The target is large ribosomal subunit protein mL53 from Onygenales, possibly a single domain of it: MSIPLHTITSLRTTFSPFSPFSKSCRLFISLLQNPSTANPASPTHINIDITQLPRGSKQLPEMTVGFKGGKELRLEVGRLRMGFKDVVEEVGRIGRLLAKEESLKGDGQRGNTGSS

The starting antibody Fv, with heavy chain (HC) and light chain (LC) each numbered sequentially: VH: QVQLTESGPGLVAPSQSLSITCTVSGFSFTAGESHWVRQPPGKGLEWLVVISKTDEKGYNSALKSRLSISKDNSKSQVFLKMNSLQTDDTAMYYCARGWSMDYWGQGTTLTVSS VL: DIELTQSPATLSVTPGDSVSLSCRASQSDESVLHWYQQKSHESPRLLIKYDFVRESGIPSRFSGSGSGTDFTLSINSVETEDFGMYFCQQEDFNSWTFGGGTKLEIK

Every structure and outcome here comes from prediction, and none has been measured in an experiment.

## Trial 1

HC E56W with LC S31E/K49S/W96E is predicted to bind far worse than the starting design, our first reference. In the reference, HC E56 lies against target P17 and F18 and holds R55 by a salt bridge and a hydrogen bond to its backbone. LC W96 also meets F18, while LC S31 and K49 are peripheral. The variant cannot be placed reliably, but losing the acid beside R55 or putting a charge beside F18 could be costly.

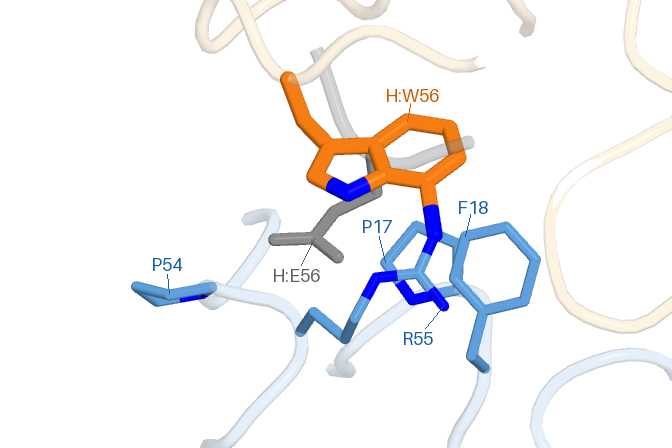
HC E56W near target P17, F18, P54 and R55, with the old side chain gray, the new one orange and target residues blue. These views use one predicted model apiece and draw its polar contacts as dashes; the text goes by what most predictions agree on, which may be fewer bonds.

## Trial 2

HC K57L with LC K49H also underperforms badly in silico. HC K57 bonds to target R55 through its backbone, which leucine could in principle do too, and LC K49 only grazes target S30. The variant's position is uncertain, and these contacts do not explain the drop.

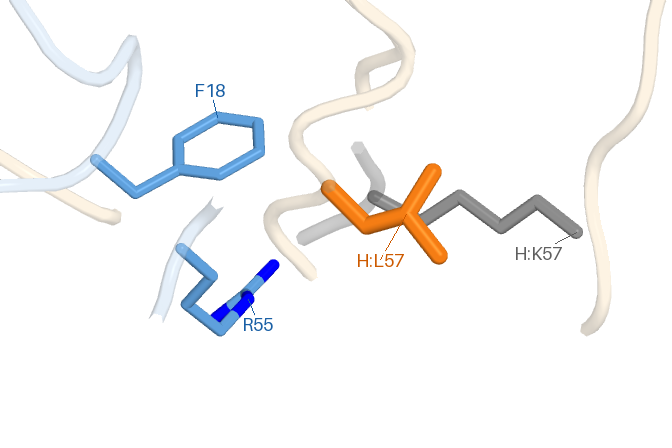
HC K57L near target F18 and R55, with the variant overlaid on the reference pose.

## Trial 3

The prediction for HC E33D with LC V32P/N94L is much worse binding. HC E33 pairs with target R26, LC V32 rests against L27 and F84, and LC N94 brushes F18. Aspartate has less reach and proline may distort CDR-L1, but no dependable complex emerges to test either idea.

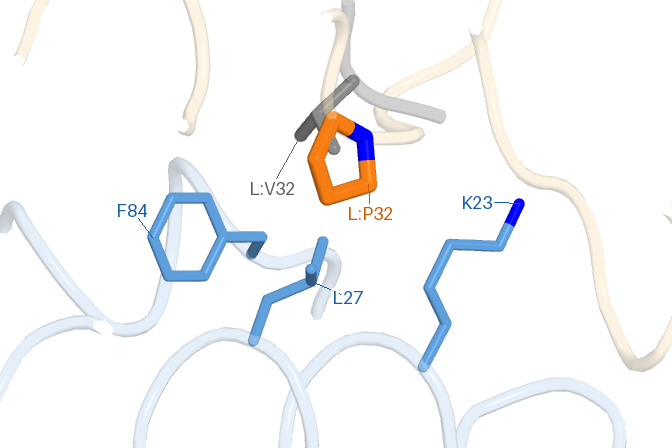
LC V32P near target K23, L27 and F84, superposed on the reference pose.

## Trial 4

HC G58S with LC D51L/F52M/N94F falls far below the reference in silico. The substitutions remove the salt bridge from LC D51 to target K85 and the LC F52 ring beside target M1. HC G58 and LC N94 only skim target F18. The charge pair may matter, though the variant's placement is too doubtful to say.

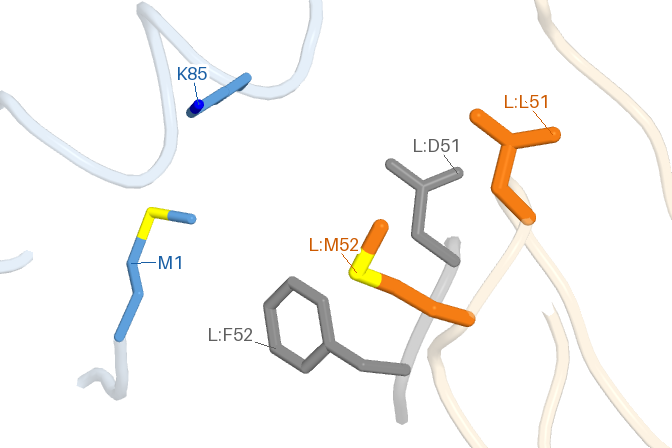
LC D51L/F52M with target M1 and K85.

## Trial 5

LC V32I/K49I/D51Y/N94M is predicted to bind much worse, again without a settled pose. Isoleucine adds just one carbon to LC V32, beside target L27 and F84, while tyrosine cannot reproduce the salt bridge from LC D51 to K85. Trading charged and polar groups for hydrophobic ones does not help in this combination.

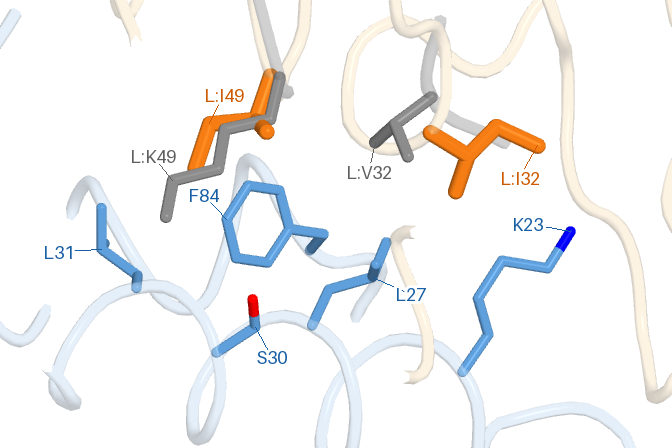
LC V32I/K49I near target K23, L27, S30, L31 and F84, overlaid on the reference pose.

## Trial 6

HC S52L/W99F with LC D92G underperforms by a wide margin in silico. HC W99 sits among target F15, R26, I29 and S30, HC S52 lies against P17, and LC D92 hardly reaches K23. Phenylalanine keeps an aromatic ring, whereas leucine adds bulk where serine may have little room. Crowding is only a guess, since the variant has no trustworthy placement.

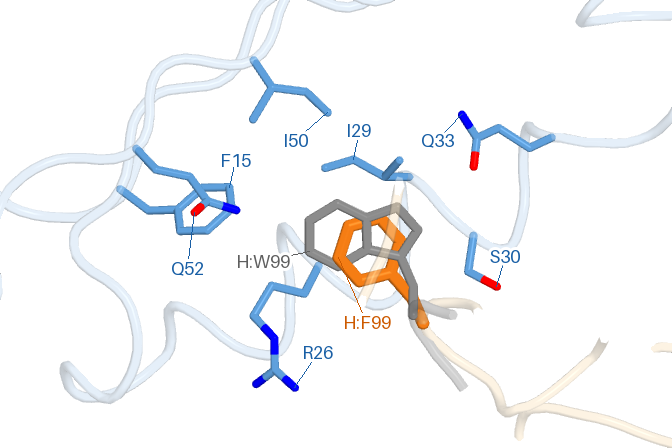
HC W99F among target F15, R26, I29, S30, Q33, I50 and Q52.

## Trial 7

HC E33D/W99Q with LC S31N/F52M is predicted to bind worse. The acid facing target R26 is shortened, and the rings of HC W99 and LC F52 are removed. Glutamine seems a poor match for target F15 and I29, but the pose is unresolved and no substitution is isolated.

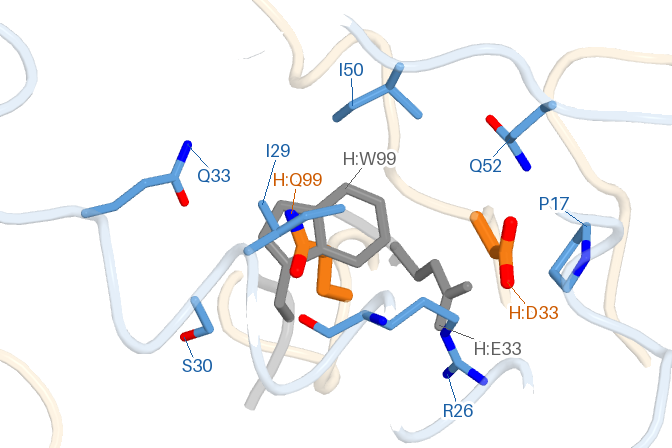
HC E33D/W99Q with target P17, R26, I29, S30, Q33, I50 and Q52.

## Trial 8

For HC F29L with LC D51W, computed binding is far worse. HC F29 covers target Q33, N34 and A38, and leucine offers less surface. The variant cannot be positioned with confidence. Every replacement of LC D51 so far has removed its charge and accompanied a large loss, though always alongside other substitutions.

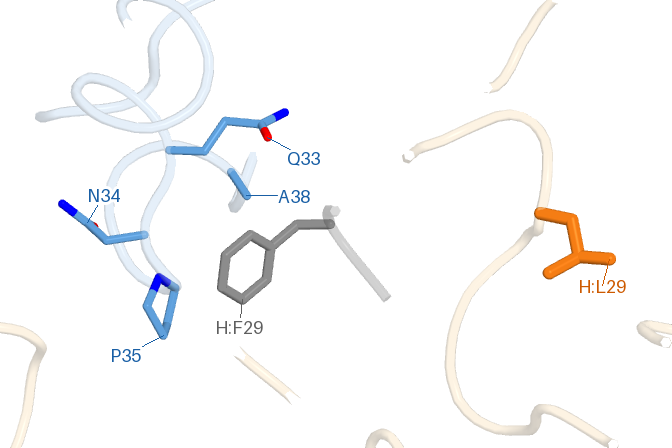
HC F29L near target Q33, N34, P35 and A38, superposed on the reference pose.

## Trial 9

HC G58A/W99Q with LC V53S heavily underperforms in silico and finds no clear pose. HC G58 and LC V53 have only glancing contacts, with target F18 and L31 respectively. Suspicion therefore falls on replacing the large ring at HC 99 with a polar amide.

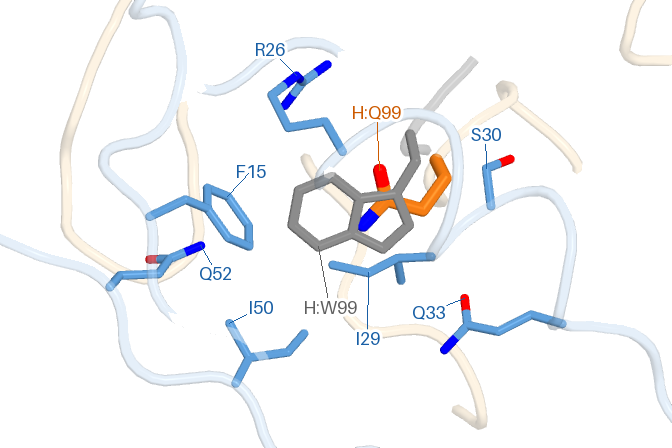
HC W99Q among target F15, R26, I29, S30, Q33, I50 and Q52.

## Trial 10

HC E56F/W99E with LC F52Y/E91I is predicted to bind far worse. HC 56 loses its acid beside target R55, and LC 91 loses one beside K23, although the hydrogen bond there uses the binder's backbone. Glutamate at HC 99 could in principle pair with R26, but would also bring charge near F15 and I29. The new contacts are too uncertain to read.

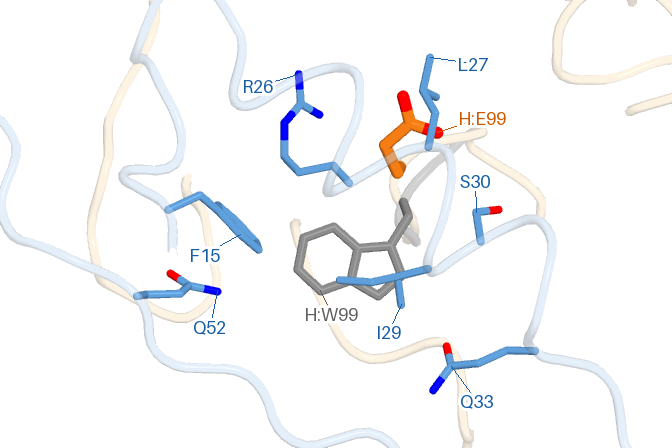
HC W99E near target F15, R26, L27, I29, S30, Q33 and Q52, overlaid on the reference pose.

## Trial 11

HC E33M/S52K lands well below the reference in silico, a large loss with no reliable complex. Methionine cannot form the salt bridge to target R26, and lysine puts a long, positive side chain where serine meets P17. Both make the binder more positive, which probably suits a site containing K23, R26 and R55 poorly.

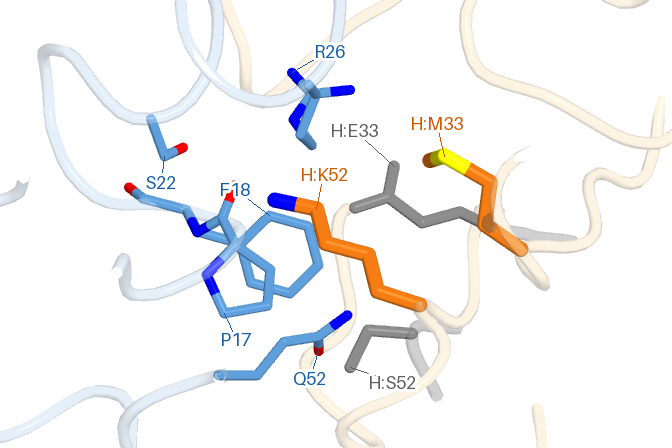
HC E33M/S52K near target P17, F18, S22, R26 and Q52, superposed on the reference pose.

## Trial 12

HC K53A/E56D/W99F with LC E91Y is predicted to bind better and becomes the reference. HC F99 keeps target F15 and R26, exchanges I29 and S30 for I50, and hydrogen-bonds to R26 through its own backbone. HC D56 gives up the salt bridge to R55 but retains the bond to that residue's backbone, and lies against F18 and P54.

LC Y91 leaves target K23 to rest against R26 and hydrogen-bond to the P17 backbone, a job suited to a long ring tipped with a hydroxyl. HC 53 still only grazes Q52, while HC T54 gains P54 and LC K49 settles against S30. The credit cannot be divided, but W99F, also present in trial 6, is evidently tolerable in this company.

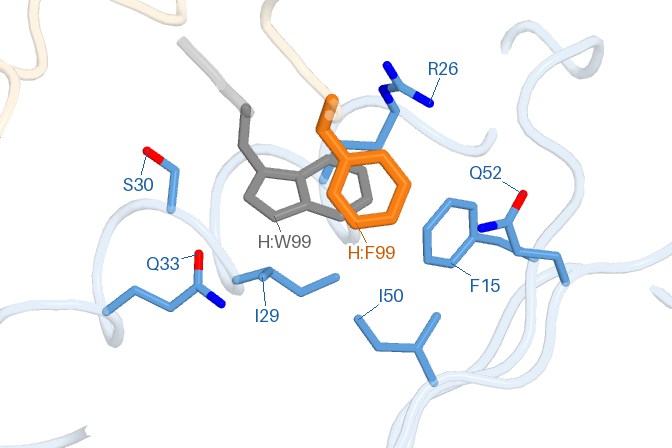
HC W99F among target F15, R26, I29, S30, Q33, I50 and Q52.

## Trial 13

HC A53S with LC Y50F/F93A is predicted to bind about as well as the reference, which stays in place. HC S53 gains a hydrogen bond to target Q52. LC F50 keeps L27 and S30 but trades R26 for L31, and LC K49 slips off S30. Alanine at LC 93 gives up the ring's contact with F18, S19 and P20. Gains and losses may cancel, or these contacts may count for little.

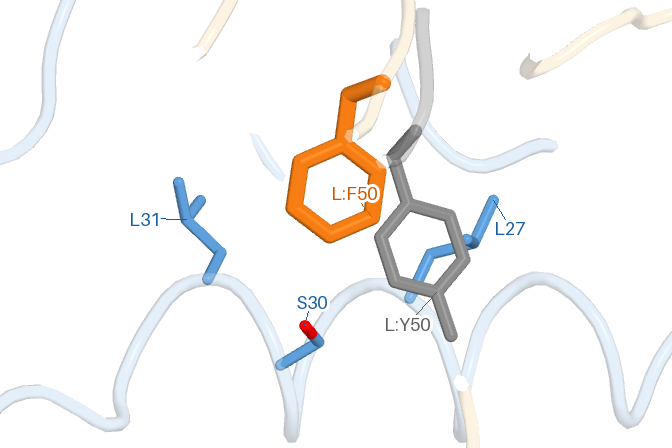
LC Y50F near target L27, S30 and L31, with the old binder overlaid on the new pose.

## Trial 14

HC F29Y/G58N outperforms the reference in silico, and both substitutions are carried forward. By now HC F29 has no persistent target contact, and tyrosine merely brushes Q33. Where HC G58 hardly reached the target, asparagine lies against F18 and hydrogen-bonds to R55. That small polar side chain is the likelier contributor, although it is not tested alone.

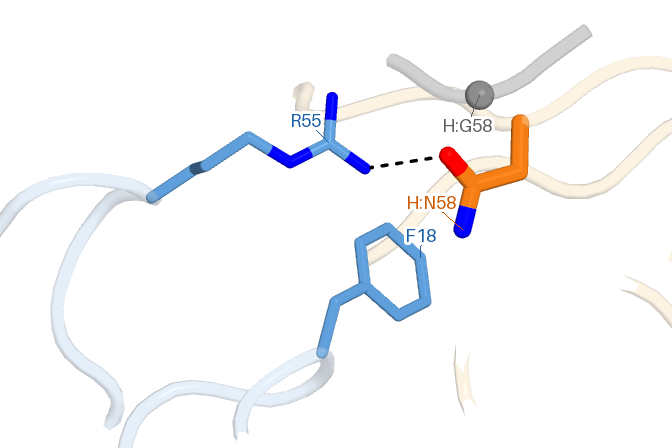
HC G58N with target F18 and R55.

## Trial 15

HC S52T with LC V32E/F93G is predicted to bind better still, giving a new reference. LC E32 keeps valine's contact with target K23 and adds a salt bridge to R26, as HC E33 releases R26 and hydrogen-bonds to Q52. HC G32 and A53 also engage Q52, while HC T54 leaves it.

HC T52 keeps target F18 but loses P17, and HC V50 comes off F18. Glycine at LC 93 surrenders the ring's contacts with F18, S19, P20 and K23. As in trial 13, that ring seems dispensable, and removing it may allow the rearrangement.

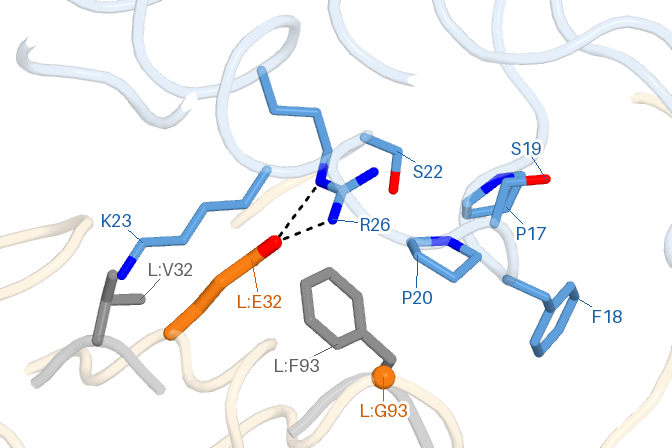
LC V32E/F93G with target P17, F18, S19, P20, S22, K23 and R26.

## Trial 16

HC N58A with LC E30D/Y91E is predicted to bind far worse, and the pose shifts. LC E30 lay against target P20 and bonded to the F21 backbone, whereas the shorter aspartate holds no steady contact. LC E91 loses tyrosine's bond to the P17 backbone, meeting K23 and pairing with R26 instead. HC N58, by now only grazing R55, gives way to an alanine against F18.

HC E33 returns to target R26, and HC G32, E33 and A53 all let go of Q52. The new salt bridges apparently do not make up for the lost hydrogen bonds.

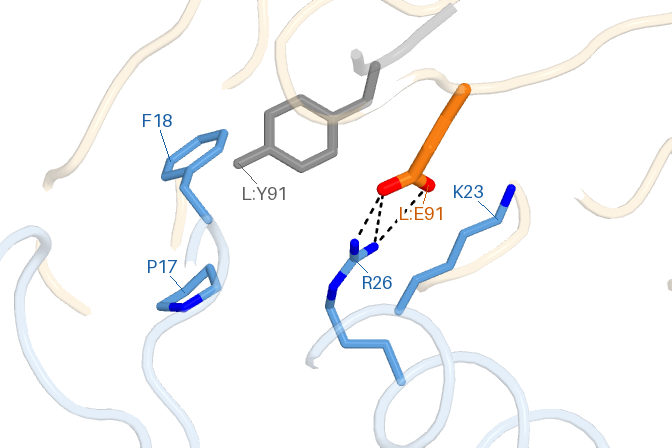
LC Y91E with target P17, F18, K23 and R26.

## What the predictions favor

The best design is that of trial 15, carrying HC F29Y/S52T/K53A/E56D/G58N/W99F and LC V32E/E91Y/F93G. It has a confidently modelled interface and is predicted to bind far better than the start.

Its sequence is: VH: QVQLTESGPGLVAPSQSLSITCTVSGFSYTAGESHWVRQPPGKGLEWLVVITATDDKNYNSALKSRLSISKDNSKSQVFLKMNSLQTDDTAMYYCARGFSMDYWGQGTTLTVSS VL: DIELTQSPATLSVTPGDSVSLSCRASQSDESELHWYQQKSHESPRLLIKYDFVRESGIPSRFSGSGSGTDFTLSINSVETEDFGMYFCQQYDGNSWTFGGGTKLEIK

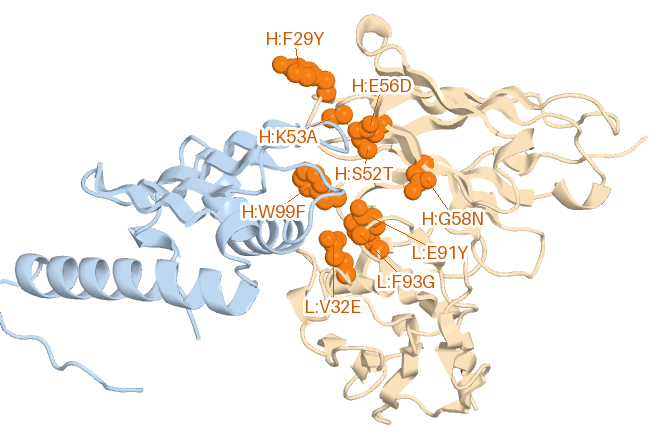
The final complex, with the target pale blue, the binder pale orange and side chains that differ from the start as orange spheres.

Since substitutions always came in groups, these preferences are inferences. The predictions favor aromatic side chains on the target's nonpolar patches: HC F99 against F15 and I50, LC W96 against F18, and LC Y50 and F52 around L27. Acids suit the basic residues, with LC E32 at target R26, LC D51 now at K23, and HC D56 at the R55 backbone.

They also favor hydrogen bonds of the right reach, from LC Y91 and E30 to the target backbone at P17 and F21, and from HC G32 and E33 to Q52. Small side chains suit HC 52, HC 53 and LC 93.

The models argue against glutamine or glutamate at HC 99, bulk at HC 52, aromatic rings at HC 56, and removing the acid at LC 51. Extra salt bridges look like a poor trade when they cost the hydrogen bonds to the target's P17–F21 loop and Q52.